# Reading an antibody interface, substitution by substitution

Our target is a dinitrogenase iron-molybdenum cofactor biosynthesis domain-containing protein from a Candidatus Bathyarchaeota archaeon: MTSMNGLKIAVPTKSHAGLEDTVSEVFGKAKTFTIVEVENSQIKNVRVIENPAASYDYGAGPVAVKTLADLKVNCVMAVEFGPGASGLLEHYGIKKILVKPNTKVEDVVKENLVKLKV

Our starting binder is an antibody Fv: VH: QVQLVQSGAEVKKPGASVKVSCKGSGYTSTIDPIHWVRQAPGQRLEWIGEILPLFSITKYNQKFKGRVTLTVDISASTAYMELSSLRSEDTAVYYCARFSLIVTPGVGKDIWGQGTLVTVSS VL: DVVMTQSPLSLPVTPGEPASISCRSSQSLLDSPGYERLNWYLQKPGQSPQLLIYGASNRASGVPDRFSGSGSGTDFTLKISRVEAEDVGVYYCMQSLESPYTFGQGTKVEIK

Computed backbone of the complex, before any changes:
């Protein structure tokens, strides 16, 4: 199916503030994920979920990736991806976009929408 | 929609074990922890533990450590709680539940099983 | 363990009147991201618990707007602006900050 129905973008985040939140420095053990749905280059919906992987000593990357895959996420915008997480995201067909730390979620999503047109 | 359906009531003698099942339907999820909570007659709710189905990662209330085992069969969409060395004070309704991970206002919800009465009497 | 203390434990109400239930925790329930790890549940007679409020103040899906939650840190309140007959049951607060998750004693709301 084409992207006419929009895209689900996950951003690892530090809190529950949604679009006003800041991108987390870490992916697998991020406290939350902010899920941004975009359609026609417009943000249409925002959800924040707790990351179940945040409290686990082992397997945080795989748990985080599986979490996003089960949510049908199309893309992750993050500061870093560990090698295990990077390969699993690729396995599930989830696009990876590297972004700068200390960036507001809304800005990160809007700045990188052009990379998702293909 | 999503439901959790538990196995039927059990009557056990002290020292025995019980295994309660909790079958999910309508949506299978490997990311949501399954929690177990009990309620003795006239008492408050008491958390037993949780299991994350992916990798079968568990956390237990230390009160039950050594007596409770949580497992999951992902292919059957079924979680299990086994409680051993039963005592009369283990008489309770046992619930499974999927607590919401959503923190966004207005859309969070839990799913609870109907409860399973376990009676421990001599 | 985090101790959760509810007040009152019994709350007879007249339909149409407001009701208020207090919950106090033995430590702050604010997590490091700034989320209050406090939920409210209603257990109607003969039923499983149902989520009313999460994050101290967020109404769960399908919960009527007569229910509201407030508070932070160690002191939380559930309010029912106009009690209805179907609101009878036992109300529990629960903390999910630290394992084991713990519940208050319950507040039994009943029609007087």
């Amino acid at each position: 199916m084409t992207s006419m129905n929009g895209l689900k973008i996950a951003v690892p985040t530090k809190s529950h503030a949604g679009l006003e939140d800041t991108v987390s420095e870490v992916f697998g053990k991020a406290k939350t994920f902010t899920i941004v749905e975009v359609e026609n280059s417009q943000i249409k919906n925002v959800r924040v979920i707790e990351n179940p992987a945040a409290s686990y000593d082992y397997g945080a990357g795989p748990v985080a990736v599986k979490t996003l895959a089960d949510l049908k996420v199309n893309c992750v915008m993050a500061v870093e991806f560990g090698p295990g997480a990077s390969g699993l995201l690729e396995h599930y067909g989830i696009k990876k976009i590297l972004v700068k730390p200390n960036t507001k979620v809304e800005d990160v999503v809007k700045e990188n929408l052009v990379k998702l047109k293909v | 929609q999503v439901q959790l359906v538990q196995s039927g009531a059990e009557v056990k003698k002290p020292g025995a074990s019980v295994k309660v099942s909790c079958k999910g339907s309508g949506y299978t999820s490997t990311i949501d922890p399954i929690h177990w909570v009990r309620q003795a007659p006239g008492q408050r709710l008491e958390w037993i533990g949780e299991i994350l189905p992916l990798f079968s990662i568990t956390k237990y209330n230390q009160k039950f450590k050594g007596r409770v085992t949580l497992t999951v069969d992902i292919s059957a969409s079924t979680a299990y709680m086994e409680l051993s060395s039963l005592r009369s004070e283990d008489t309770a309704v046992y619930y499974c539940a999927r607590f919401s991970l959503i923190v966004t206002p207005g859309v969070g919800k839990d799913i609870w099983g109907q409860g399973t009465l376990v009676t421990v009497s001599s | 363990d985090v101790v959760m203390t509810q007040s009152p434990l019994s709350l007879p109400v007249t339909p149409g009147e407001p009701a208020s239930i207090s919950c106090r925790s033995s430590q702050s329930l604010l997590d490091s991201p700034g989320y209050e790890r406090l939920n409210w549940y209603l257990q109607k007679p003969g039923q499983s618990p149902q989520l009313l409020i999460y994050g101290a103040s967020n109404r769960a899906s399908g919960v009527p707007d007569r229910f509201s939650g407030s508070g932070s840190g160690t002191d939380f309140t559930l309010k029912i602006s106009r009690v209805e007959a179907e609101d009878v049951g036992v109300y529990y607060c629960m903390q999910s900050l630290e394992s084991p998750y713990t519940f208050g004693q319950g507040t039994k709301v009943e029609i007087k």

Let's begin with the site. Heavy-chain CDR-H3 lies along a target strand, hydrogen bonding to the backbone at V48 and E50. CDR-H1 and CDR-H2 cover the target's helix around V63, K66 and T67, along with Y56 in a nearby loop. Light-chain CDR-L1 reaches target S15, H16 and K31, and forms a salt bridge to E50.

All the structures and outcomes here come from computation, with nothing measured at the bench. Residues are numbered sequentially along each chain, and each round is compared with the parent sequence, our best design so far.

## 1. Heavy-chain L101->A + I102->E

Heavy-chain L101 shares a backbone hydrogen bond with target E50 and rests against P52, while its neighbor I102 only grazes target V48 and I49. If this pair of substitutions is engineered in, the target is predicted to find the binder a far looser partner.

The model yields no reliable pose. Losing hydrophobic bulk beside the strand may be responsible, but we cannot separate the substitutions here.

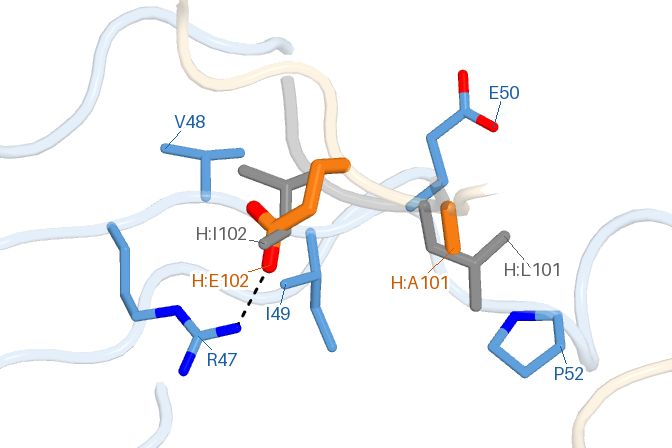
Heavy-chain L101->A + I102->E beside target R47 to E50 and P52, with old side chains gray, new ones orange and target residues blue. The close-ups each come from a single predicted structure, whose polar contacts are dashed; the text follows the consensus of the predictions, so the two can differ.

## 2. Heavy-chain I31->H

In CDR-H1, I31 sits against K66 and T67 of the target helix. By the calculation, histidine appears to be about neutral for binding, so we keep the parent sequence.

The ring touches target T67 and hydrogen bonds to D70, while heavy-chain K59 picks up target Y56. Those gains may simply offset the lost K66 contact.

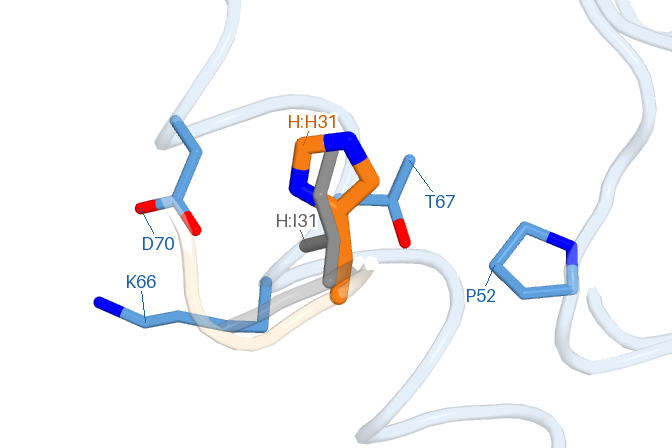
Heavy-chain I31->H with target K66, T67 and D70.

## 3. Heavy-chain I31->Y + T104->L

Now the same helix contact changes together with heavy-chain T104, which leans on target R47 and hydrogen bonds to the V48 backbone. Under these substitutions, predicted affinity moves sharply downward.

We have no trustworthy pose to inspect. Tyrosine could crowd the helix, leucine could disturb the strand pairing, or both.

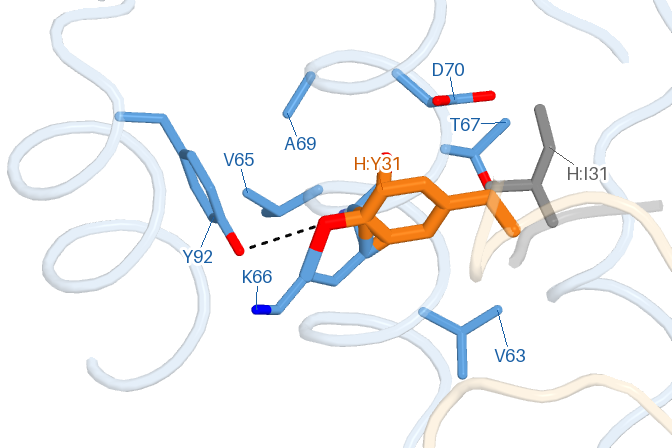
Heavy-chain I31->Y among target V63, K66, T67 and D70.

## 4. Light-chain Y35->E

Light-chain Y35 just brushes target H16 and E50. Modelled engagement of the target by the glutamate variant wanes.

Its placement is uncertain, but one plausible cost is bringing a negative charge close to the target's own E50.

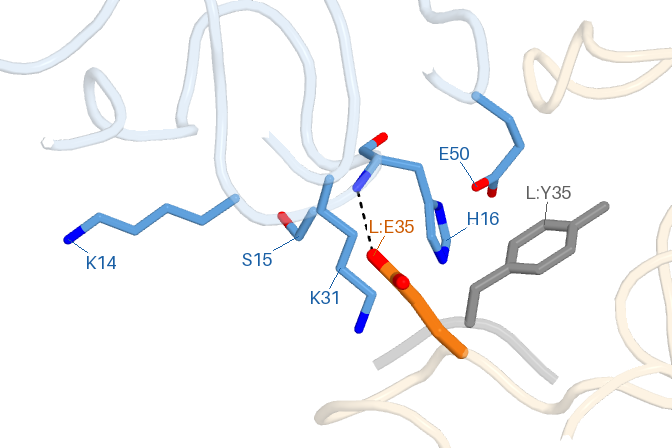
Light-chain Y35->E near target H16, K31 and E50.

## 5. Heavy-chain L101->T

Here heavy-chain L101, the partner of target E50 and P52, changes alone. Enter threonine, and relative to the parent sequence, predicted binding deteriorates badly.

No convincing pose emerges. Threonine can still offer a backbone hydrogen bond, so the likelier problem is that its short, polar side chain cannot replace leucine against P52.

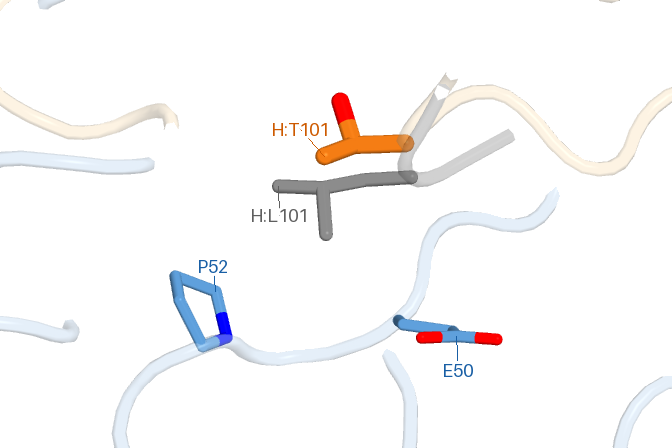
Heavy-chain L101->T, laid onto the earlier design's pose, with target E50 and P52.

## 6. Heavy-chain I31->R

We return to heavy-chain I31, against target K66 and T67. Once arginine is in the sequence, affinity is expected to be much lower.

The model cannot place this variant with confidence. A long, positive side chain may be hard to accommodate beside K66, even with the target's acidic D70 nearby.

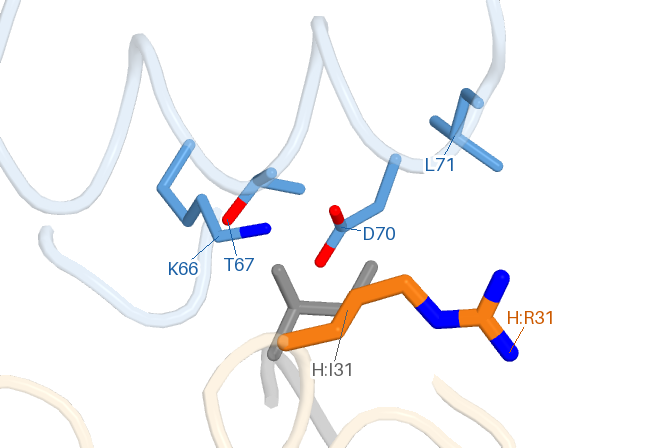
Heavy-chain I31->R with target K66, T67, D70 and L71.

## 7. Heavy-chain I31->V

This substitution trims one carbon from the isoleucine facing target K66 and T67. If valine is engineered in, the target is predicted to find the binder a tighter partner, and this becomes our parent sequence.

Valine keeps those contacts and adds target V63, while heavy-chain Y27 meets target D70. A compact side chain probably lets the loop settle against the helix, which fits the larger replacements bringing no gain.

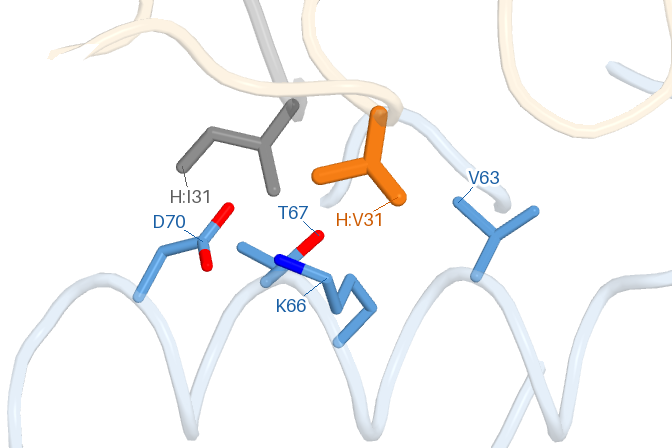
Heavy-chain I31->V with target V63, K66, T67 and D70.

## 8. Light-chain P33->L

In the parent sequence, light-chain P33 lies against target S15 and H16. According to the calculation, leucine appears to leave binding about the same, and we do not carry it forward.

It touches target K31 and makes a backbone hydrogen bond to H16. However, light-chain D31 approaches the like-charged target E50, and some packing on target H16, P62 and V63 disappears. The effects may cancel.

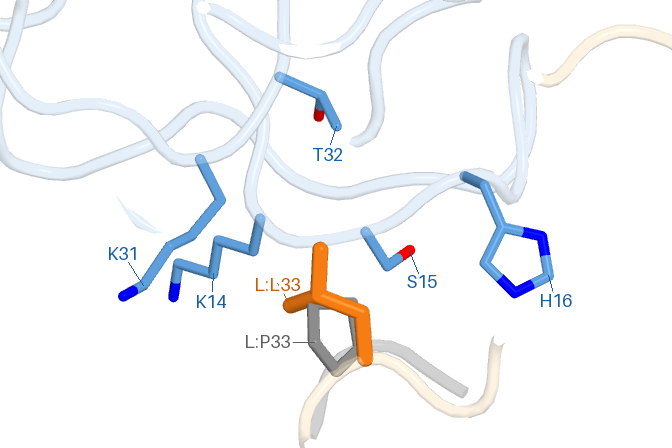
Light-chain P33->L beside target S15, H16 and K31.

## 9. Heavy-chain I102->T

Heavy-chain I102 makes only glancing contact with target V48 and I49. Under the threonine substitution, computed affinity moves steeply downward.

There is no dependable pose, and such faint contacts do not explain the loss. Perhaps isoleucine supports the shape of CDR-H3 itself.

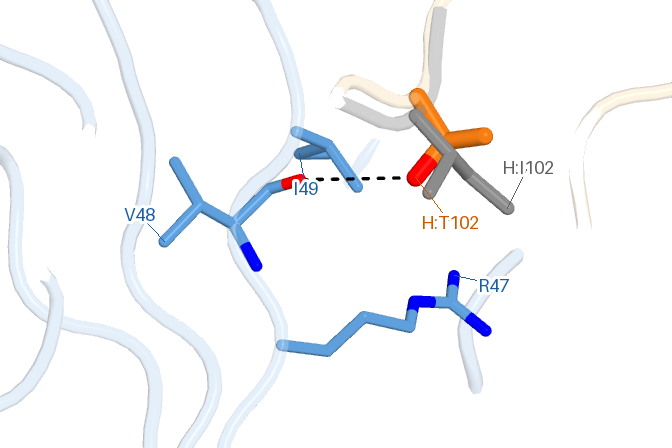
Heavy-chain I102->T alongside target R47, V48 and I49.

## 10. Heavy-chain V103->R

Heavy-chain V103 touches target H16, V48 and E50, and pairs its backbone with V48. Predicted engagement by the arginine variant intensifies greatly, so R103 joins V31 in the parent sequence.

The backbone bond and E50 contact survive, and the pose shifts. Heavy-chain L52 gains target P52 and heavy-chain F55 gains target K66, while CDR-H1 rearranges its contacts around target D70. A positive charge near E50 may help, though no salt bridge from this arginine appears, and the gain could come from the wider repositioning.

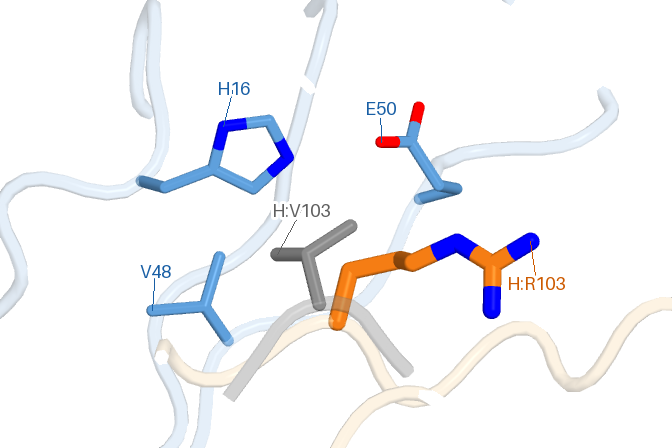
Heavy-chain V103->R with target H16, V48 and E50.

## 11. Heavy-chain F55->V

In CDR-H2, F55 now covers target V63 and K66. Enter valine, and relative to the parent sequence, modelled binding deteriorates severely.

Valine reaches only V63. The pose shifts, contacts are traded elsewhere, and heavy-chain R103 leaves target E50. The smaller side chain probably cannot span the surface that the ring covers.

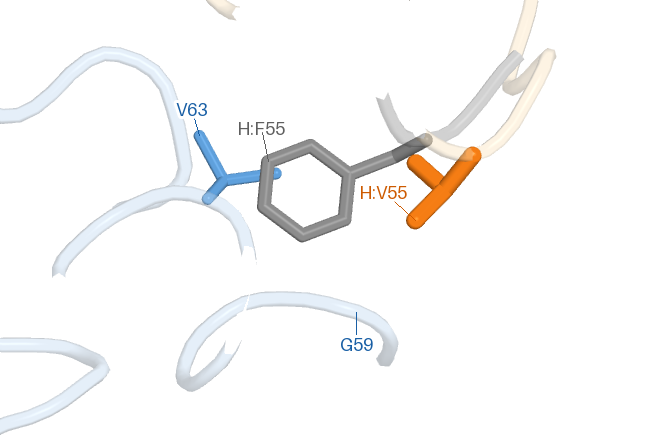
Heavy-chain F55->V near target G59 and V63, with the old binder laid onto the new pose.

## 12. Heavy-chain I57->L + light-chain P33->A

Heavy-chain I57 rests on target Y56, and light-chain P33 now only skims target K14 and S15. Once both substitutions are in, affinity is expected to be higher, and both enter the parent sequence.

The leucine contacts target Y56 and Y58. The alanine sits against target S15 and K31, with a backbone hydrogen bond to H16. Leucine's different branching may suit the tyrosines, and removing proline may relax CDR-L1, but neither is tested alone, so we cannot assign the credit.

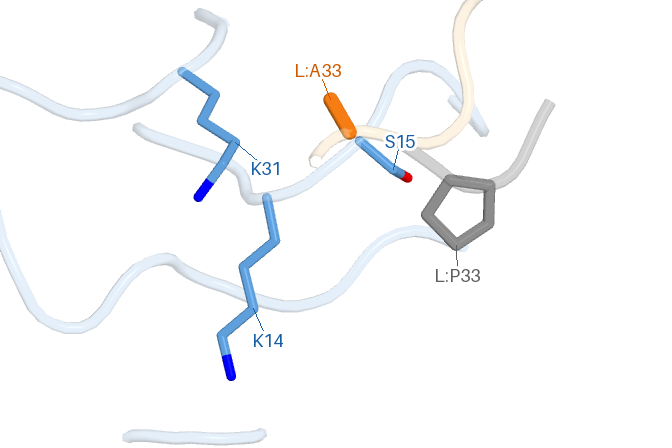
Light-chain P33->A near target K14, S15 and K31, with the old binder laid onto the new pose.

## 13. Heavy-chain F55->V

In this background, heavy-chain F55 spreads across target Y58, G59, P62 and V63. Computed engagement by the valine variant wanes, so phenylalanine stays.

Again valine holds only V63, while heavy-chain V31 trades target V63 and K66 for D70 and L71. A loss in both backgrounds suggests that the ring's breadth matters.

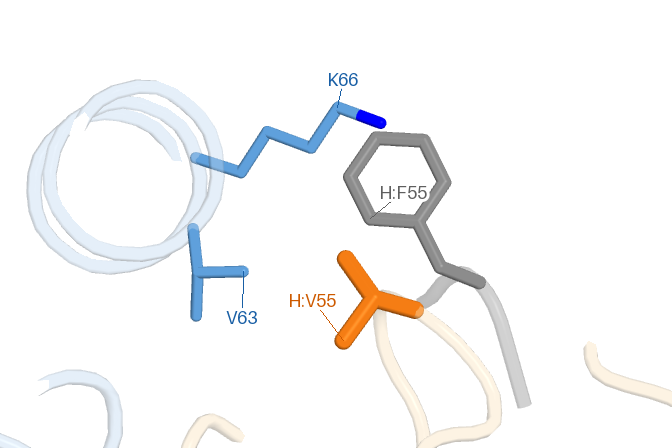
Heavy-chain F55->V near target V63 and K66, with the old binder laid onto the new pose.

## 14. Heavy-chain T104->P

Heavy-chain T104 lies against target R47, and both its backbone and its hydroxyl bond to the V48 backbone. If proline is engineered in, the target is predicted to find the binder a far looser partner.

Only a faint touch on V48 remains. Proline has neither an amide hydrogen nor a hydroxyl, which likely explains the lost pairing.

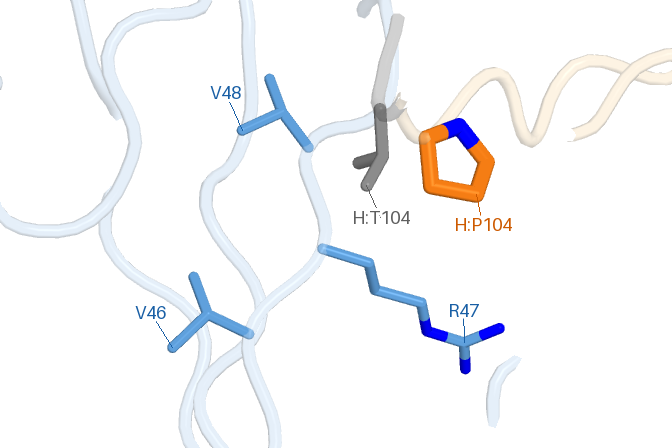
Heavy-chain T104->P beside target V46, R47 and V48.

## The design and its target

The best design is the one from round 12, carrying heavy-chain I31->V + I57->L + V103->R and light-chain P33->A. It is predicted to bind far better than the start, and here is its sequence: VH: QVQLVQSGAEVKKPGASVKVSCKGSGYTSTVDPIHWVRQAPGQRLEWIGEILPLFSLTKYNQKFKGRVTLTVDISASTAYMELSSLRSEDTAVYYCARFSLIRTPGVGKDIWGQGTLVTVSS VL: DVVMTQSPLSLPVTPGEPASISCRSSQSLLDSAGYERLNWYLQKPGQSPQLLIYGASNRASGVPDRFSGSGSGTDFTLKISRVEAEDVGVYYCMQSLESPYTFGQGTKVEIK

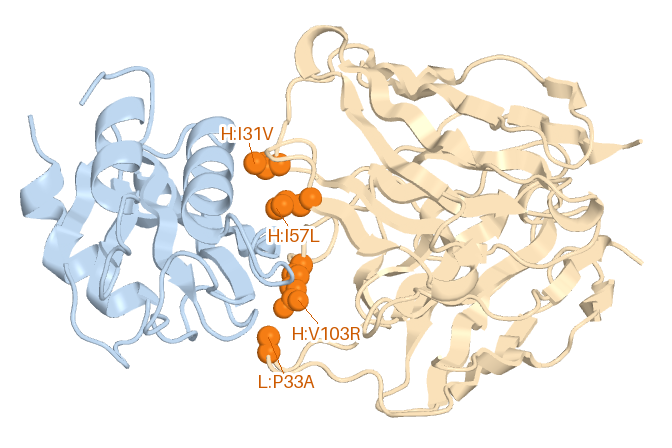
The whole final complex, with the target pale blue, the binder pale orange and the side chains that differ from the start as orange spheres.

So what does this target want? The predictions favor a CDR-H3 that pairs its backbone with target V48 and E50, with hydrophobic residues at heavy-chain 101 and 102, arginine at 103 and threonine at 104. Over the helix and neighboring tyrosines, they favor compact valine at heavy-chain 31, a broad ring at 55 and leucine at 57, beside the untested leucines at 52 and 54. On the light-chain side, they favor keeping Y35 near target H16, alongside the R37 salt bridge to target E50; alanine at 33 is supported only together with heavy-chain L57.

They argue against arginine at heavy-chain 31, shrinking 55, polar replacements at 101 or 102, and an acid at light-chain 35. And at heavy-chain 104, where the backbone itself makes contact, they tell us to keep proline out.